The target is an RCK C-terminal domain-containing protein from Streptomyces: MRLEVQVASGAGNLRSLQGWLRSDPQVRRSATVEVRGSSPRPGEMGTALDVLQLVTGNGWSAASFVLALVAWRQTRPQRPRVEIRRGDTVIILTDCLPEEIERATRALDADEGGEEEQAQ

The starting binder is a nanobody (VHH): QVQLVESGGGLVQAGGSLRLSCAASGFTSSYSIEGWYRQAPGKEREFVAAIYRIGGGTYYADSVKGRFTISRDNAKNTVYLQMNSLKPEDTAVYYCAVWDFSGGPGGRFKKYWGQGTQVTVSS

Predicted complex (target, then binder):
């Protein structure tokens, strides 16, 4: 699976995120993480934007990836907006509430969703 | 077998304070989010506060920011919600919740809810 991650506030955040994800044991074990240039969209002026490309392999955990992103975002003073693309699917992490994380995890997962249990 | 036990609810005057506790047993995952939701009569359950075990970040609903504080005692495996400057609109059943994202390949998660504790704020 190929994912592209874009973060607001420039290339410094993207490089910081690259290092963060490459240091996370579960992400590092199951995905390659690289900075790539992207083409400008029609009607845009200027240089292609850098993105973080992930190519996922065996043992991929969407939940581990999303939680690593959220943890990284907590270390940024401006809490940058994070956009994740999987083909035509676009996921935006804004408030990082538990429901956002559930939705993002399901959207980045090969399976149909999580399991819900009532504690007794 | 995961158990979540809430305590600390009760009746309090407006402007007062309460501290809710949620003691977890049978749960030790570091890939988790722990938090509080509330449900008033005739309304949908709404988010109150969460604490993320990885990174330790906290999140609050706008309606409680500056008044409520979530914290965690790792040794006791217990999450607290300190509620200050309480208002009648805070009256609800408060539920402890845990999202366990350690479900392995495929991004599965488990969500656990406590039984709830009543908080009533009189004017």
């Amino acid at each position: 699976m190929r994912l592209e991650v874009q973060v607001a506030s420039g290339a410094g955040n993207l490089r910081s995120l690259q290092g963060w994800l490459r240091s996370d044991p579960q992400v590092r074990r199951s995905a390659t993480v690289e900075v790539r240039g992207s083409s400008p969209r029609p009607g845009e002026m200027g240089t292609a934007l850098d993105v973080l490309q992930l190519v996922t392999g065996n043992g991929w955990s969407a939940a581990s990836f999303v939680l690593a992103l959220v943890a990284w975002r907590q270390t940024r003073p401006q809490r940058p907006r994070v956009e994740i693309r999987r083909g035509d699917t676009v996921i935006i992490l804004t408030d990082c509430l538990p429901e956002e994380i559930e939705r993002a995890t399901r959207a980045l997962d090969a399976d149909e969703g999580g399991e819900e249990e009532q504690a007794q | 077998q995961v158990q979540l036990v809430e305590s600390g609810g009760g009746l309090v005057q407006a402007g007062g304070s309460l501290r809710l506790s949620c003691a977890a047993s049978g749960f030790t995952s570091s890939y988790s989010i722990e938090g509080w939701y509330r449900q008033a009569p005739g309304k949908e359950r709404e988010f109150v506060a969460a604490i993320y075990r990885i990174g330790g970040g906290t999140y609050y609903a706008d309606s409680v920011k500056g008044r409520f504080t979530i914290s965690r005692d790792n040794a006791k495996n217990t999450v607290y919600l300190q509620m200050n400057s309480l208002k009648p609109e805070d009256t609800a059943v408060y539920y402890c919740a845990v999202w366990d994202f350690s479900g392995g390949p495929g991004g599965r998660f488990k969500k656990y809810w406590g039984q709830g504790t009543q908080v009533t704020v009189s004017s």

The site is largely helical. The target's Leu67, Val70, Pro98 and Ile101 offer nonpolar surface, accompanied by the polar Gln26 and Gln74 and the acidic Asp24, Asp95, Glu99 and Glu102. The starting nanobody engages the target through all three CDRs and several framework residues, and the end of CDR3 runs alongside the target's C-terminal tail. Numbering is sequential along each chain and follows no antibody scheme. All structures and effects here come from comparing computed models, and none is measured. Each step is made on the current lead and judged against it, beginning with the starting design.

The first step is Phe109Asp in CDR3. The phenylalanine rests against the target's Glu102 and Gly114, and its backbone hydrogen bonds to that of Glu115. The predicted effect is negative. The variant has no reliable pose from which to read contacts, but replacing a ring with a carboxylate beside glutamates plausibly costs packing and adds repulsion.

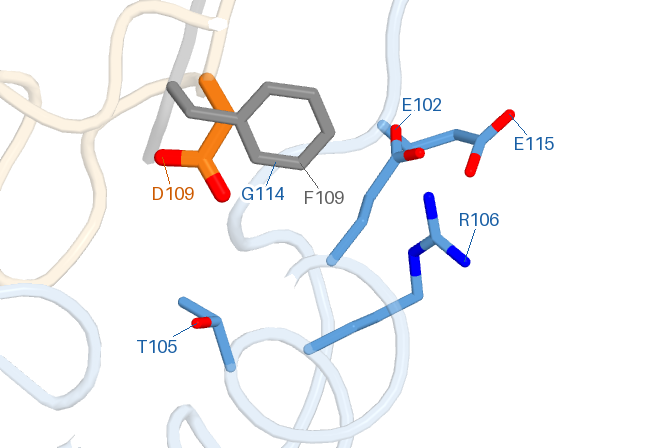
Phe109Asp is shown with the old side chain in gray, the new one in orange, and target residues including Glu102, Gly114 and Glu115 in blue. Each close-up shows one of several predicted models, with close polar atoms joined by dashes; the text counts only contacts that most of the models share.

Gly107Glu changes a CDR3 glycine that only grazes the target's Ala62, Ala63, Thr105 and Asp109. The substitution is predicted to weaken binding. The placement of the nanobody becomes uncertain. The loop may need the flexibility of glycine, or the new charge may sit too near the target's Asp109.

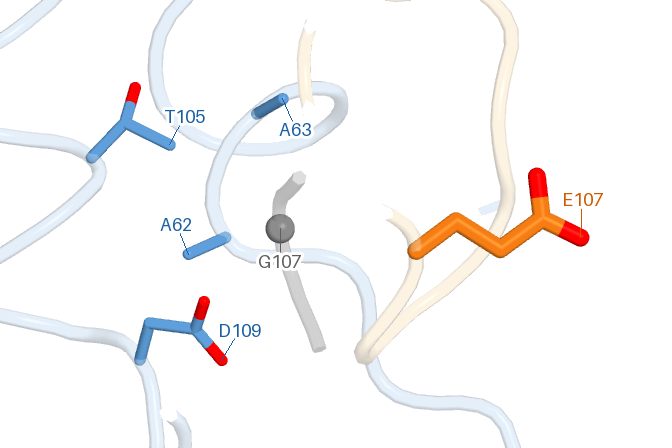
Gly107Glu is laid onto the earlier pose, beside target residues Ala62, Ala63, Thr105 and Asp109.

Lys111Gly replaces a CDR3 lysine that forms a salt bridge with the target's Glu102 and backbone hydrogen bonds with Glu115 and Glu117. Its predicted effect is negative, and the starting design remains the current lead. No dependable pose emerges. Glycine cannot form the salt bridge, and it probably also loosens the stretch of backbone that pairs with the tail.

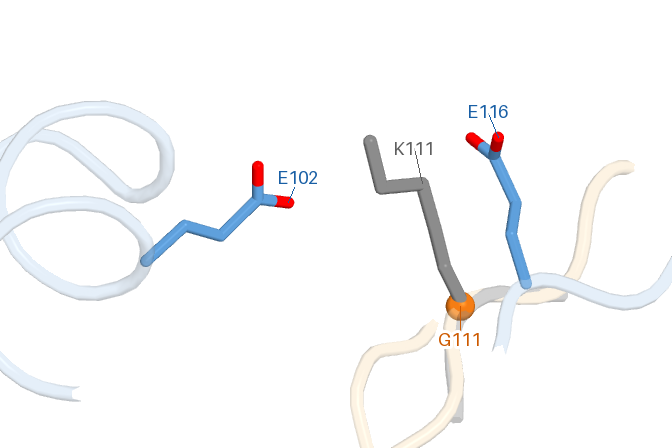
Lys111Gly is laid onto the earlier pose, near target residues Glu102 and Glu116.

In CDR2, Ile54Glu alters a residue in marginal contact with the target's Ala71 and Gln74. Predicted binding is essentially unchanged, and the substitution is not kept. Glu54 finds no consistent partner, while the binder's Ile33 gains contact with the target's Pro98. The isoleucine apparently contributes little.

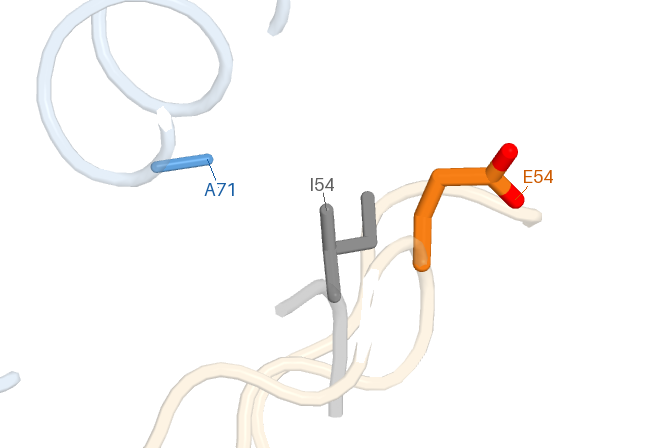
Ile54Glu is shown beside the target's Ala71.

Ile54Trp puts a large aromatic group in place of the same isoleucine, at the fringe of the target's Ala71 and Gln74. Binding is predicted to weaken. The complex cannot be modelled with confidence, so poor accommodation of the bulky indole is only a possible explanation.

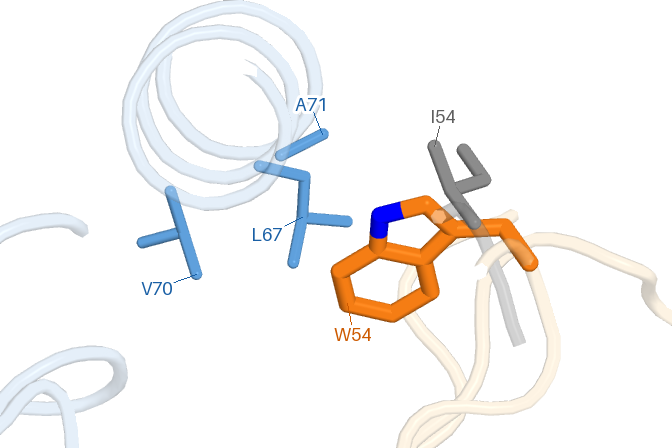
Ile54Trp is shown with target residues Leu67, Val70 and Ala71.

Ile54Arg exchanges that lightly engaged isoleucine for a long, positively charged side chain. The predicted effect is positive, and this variant becomes the current lead. Arg54 merely brushes the target's Ala71. The binder's Ile33 gains contact with Pro98 on the target, as it does with Glu54, and the binder's Tyr59 stops packing against the target's Gln74. These contacts do not explain the gain, though a positive charge may suit so acidic a site.

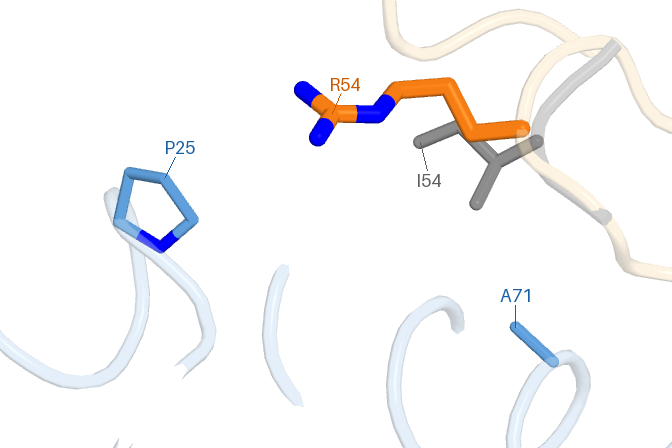
Ile54Arg is shown with target residues Pro25 and Ala71.

Tyr59Asn, also in CDR2, replaces a tyrosine that hydrogen bonds to the target's Gln74 and lies against Asp95 and Cys96. It is predicted to strengthen binding and joins Arg54 in the current lead. Asn59 hydrogen bonds to the backbone of the target's Asp95, and the nanobody shifts. Its Tyr52 now meets the target's Gln74, its Arg54 reaches Asp24, and its Thr58 backbone bonds to Arg79. In exchange, binder residues Ile33, Ala50 and Tyr52 lose packing with the target's Ile101, Pro98 and Leu67, respectively. The smaller side chain may let CDR2 settle more favorably, so the benefit need not come from its own hydrogen bond alone.

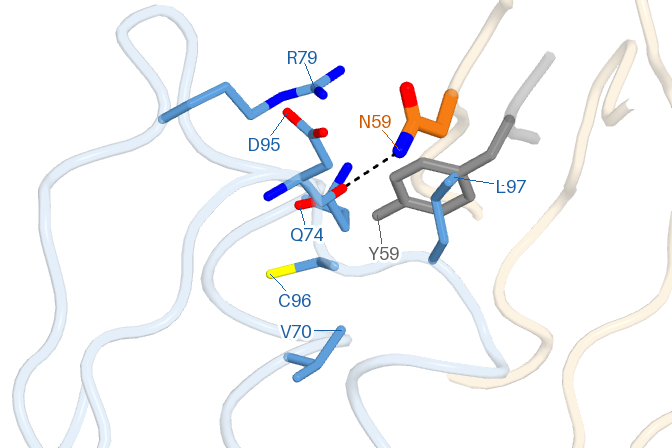
Tyr59Asn is shown among target residues including Gln74, Arg79, Asp95 and Cys96.

Tyr52Ser changes a CDR2 tyrosine that leans on the target's Val70 and Gln74 and hydrogen bonds to the backbone of Cys96. The predicted effect is strongly negative. There is no trustworthy pose. Serine retains a hydroxyl but is probably too short to reach the same partner or fill the space of the ring.

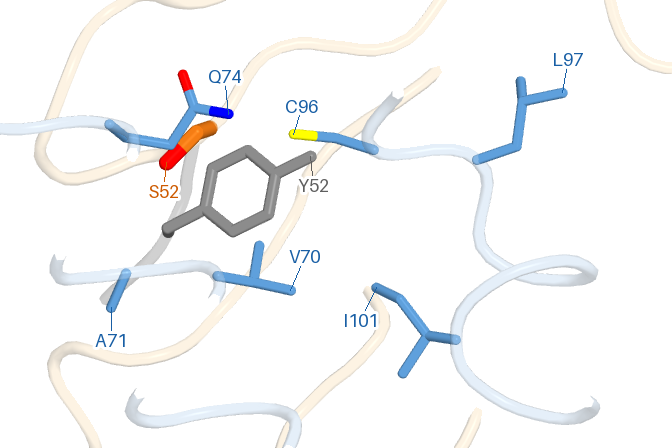
Tyr52Ser is shown with target residues including Val70, Gln74 and Cys96.

Tyr52Leu offers a branched, nonpolar side chain to the same target residues, Val70, Gln74 and Cys96. This is predicted to weaken binding. Leu52 contacts the target's Val70, Ala71 and Gln74 but cannot hydrogen bond to Cys96. The nanobody also moves, and its Gly103, Pro105 and Gly106 lose interactions with the target's Gln26, Trp60 and Gly59, respectively. Nonpolar packing seems to replace only part of what tyrosine supplies.

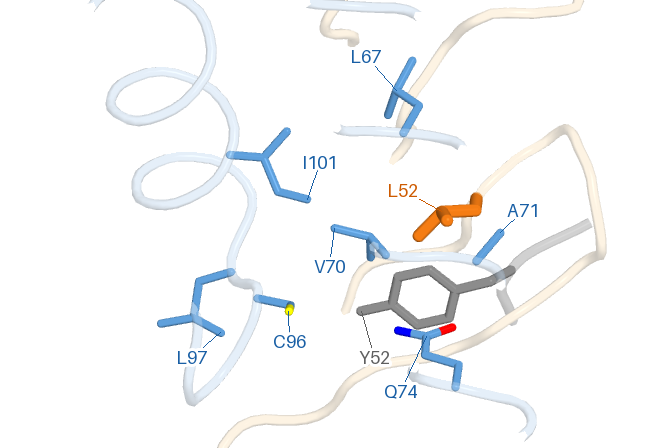
Tyr52Leu is shown with target residues including Val70, Ala71, Gln74 and Cys96.

Tyr52Gly removes the side chain that spans the target's Val70, Gln74 and Cys96. Predicted binding weakens sharply, so the current lead keeps Tyr52. As with serine, no convincing pose is found, which suggests that bulk here helps seat the nanobody.

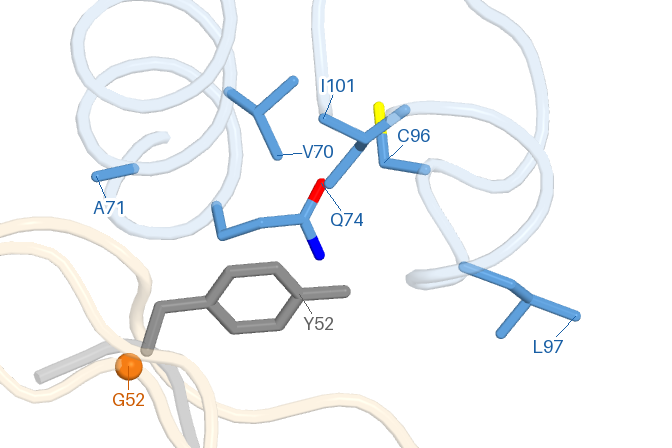
Tyr52Gly is laid onto the earlier pose, near target residues including Val70, Gln74 and Cys96.

Phe101Tyr adds a hydroxyl to a CDR3 ring that sits against the target's Leu67 and Ile101. The predicted effect is strongly positive, and the current lead becomes Ile54Arg + Tyr59Asn + Phe101Tyr. Tyr101 contacts the target's Ala63 and Leu67. Elsewhere, the binder's Ile33 leaves Leu67, and its Tyr37 loses both packing and a hydrogen bond with the target's Glu99. The contacts do not account for so large a gain. A ring with a polar tip may fit the border of this nonpolar patch better, but no hydrogen bond partner is evident.

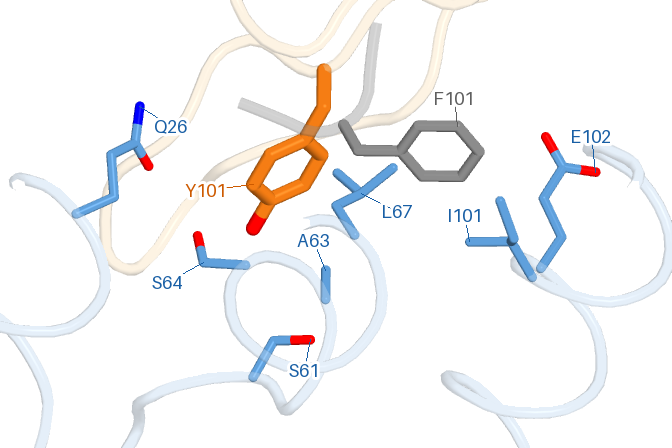
Phe101Tyr is shown with target residues including Gln26, Ala63, Ser64, Leu67 and Ile101.

In CDR1, Tyr31Leu replaces a tyrosine that now hydrogen bonds to the target's Asp24 and lies against Asp24, Gln26, Leu67 and Ala68. The substitution is predicted to weaken binding greatly. Leu31 touches the target's Ser64, Leu67 and Ala68 but gives up Asp24 and Gln26. Binder residues Ile33, Tyr37 and Tyr52 pick up the target's Leu67, Glu99 and Ala71, respectively, without compensating. The lost polar partners are the likely cause.

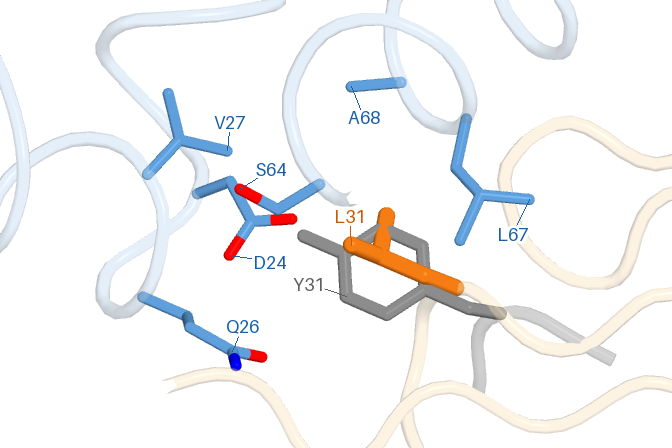
Tyr31Leu is shown with target residues including Asp24, Gln26, Leu67 and Ala68.

The next step repeats Tyr52Leu with Tyr101 in place, where Tyr52 still engages the target's Val70, Gln74 and Cys96 backbone. A large negative effect is predicted. Leu52 retains only Val70, although the binder's Ile33 gains the target's Leu67 and Ile101, and its Tyr37 bonds to Glu99 again. Leucine falls short in both backgrounds, which points to a need for the ring, its hydrogen bond, or both.

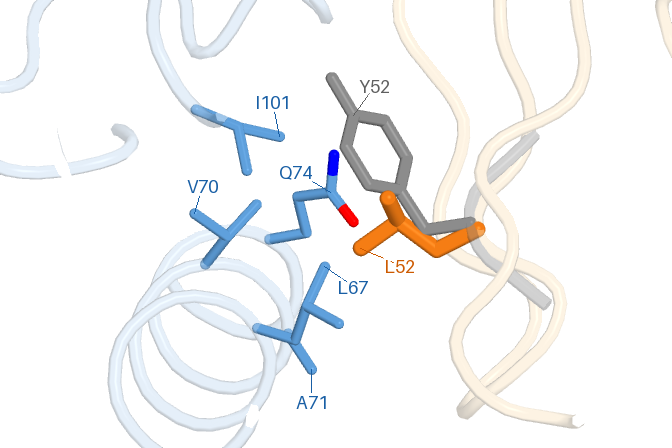
Tyr52Leu is shown with the old binder laid onto the new pose, near target residues including Val70, Ala71 and Gln74.

Tyr31Asn places a small amide where the tyrosine bonds to the target's Asp24 and also contacts Gln26, Leu67 and Ala68. The predicted effect is negative, though less so than with leucine. Asn31 preserves the Asp24 hydrogen bond but packs only against Leu67, and the same outlying contacts appear as with Leu31. Together, the two variants suggest that the hydrogen bond matters and that the broad ring adds to it.

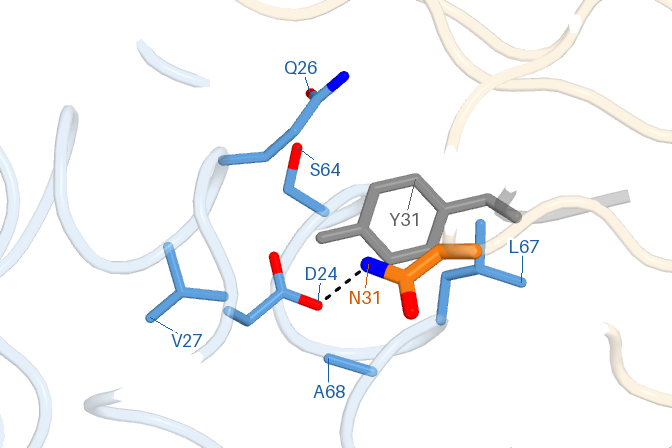
Tyr31Asn is shown with target residues including Asp24, Gln26, Leu67 and Ala68.

Tyr101Leu swaps the ring resting on the target's Ala63 and Leu67 for an aliphatic side chain. Binding is predicted to weaken, and the current lead stands. Leu101 touches the same residues, so the difference may lie in the flat shape or polar tip of tyrosine.

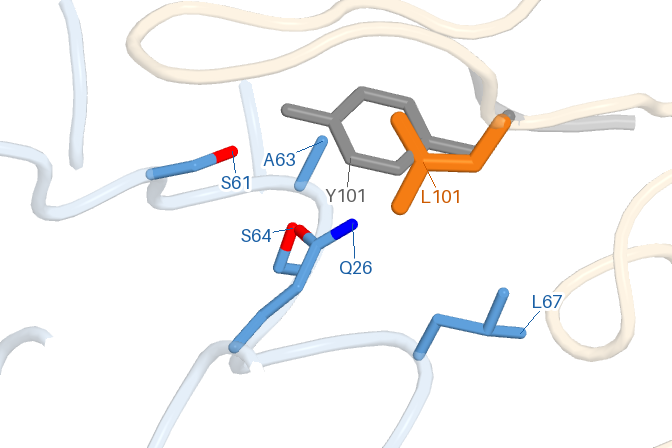
Tyr101Leu is shown with target residues Gln26, Ser61, Ala63, Ser64 and Leu67.

The best design overall is Ile54Arg + Tyr59Asn + Phe101Tyr, which has a confidently modelled interface and is predicted to bind far more strongly than the starting nanobody.

Its sequence is: QVQLVESGGGLVQAGGSLRLSCAASGFTSSYSIEGWYRQAPGKEREFVAAIYRRGGGTNYADSVKGRFTISRDNAKNTVYLQMNSLKPEDTAVYYCAVWDYSGGPGGRFKKYWGQGTQVTVSS

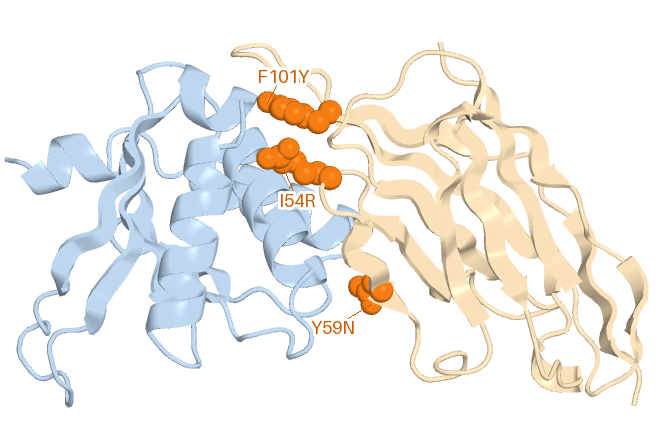
The whole complex is shown with the target in pale blue, the binder in pale orange, and the substituted side chains Arg54, Asn59 and Tyr101 as orange spheres.

Against this target, the predictions favor a tyrosine from each CDR on the helix running from Ala63 to Gln74. The binder's Tyr31 links the target's Leu67 and Ala68 to Asp24, its Tyr52 covers Val70 and Gln74 while bonding to the Cys96 backbone, and its Tyr101 lies on Ala63 and Leu67. Tyrosine outperforms every alternative tried at these positions, including phenylalanine at 101.

Around them, the predictions favor a compact asparagine at binder position 59, bonded to the target's Asp95 backbone, and arginine at 54. In the best design, Arg54 rests on the target's Trp20 and forms a salt bridge with Asp24, although neither contact is present when it is introduced. The binder's Gly107, Phe109 and Lys111 appear worth keeping, on the evidence of one substitution each in the starting design. The changes to avoid, by these predictions, are smaller or aliphatic replacements for the three tyrosines, tryptophan at 54, glycine at 111, and acidic side chains at 107 or 109, where CDR3 faces the target's own carboxylates.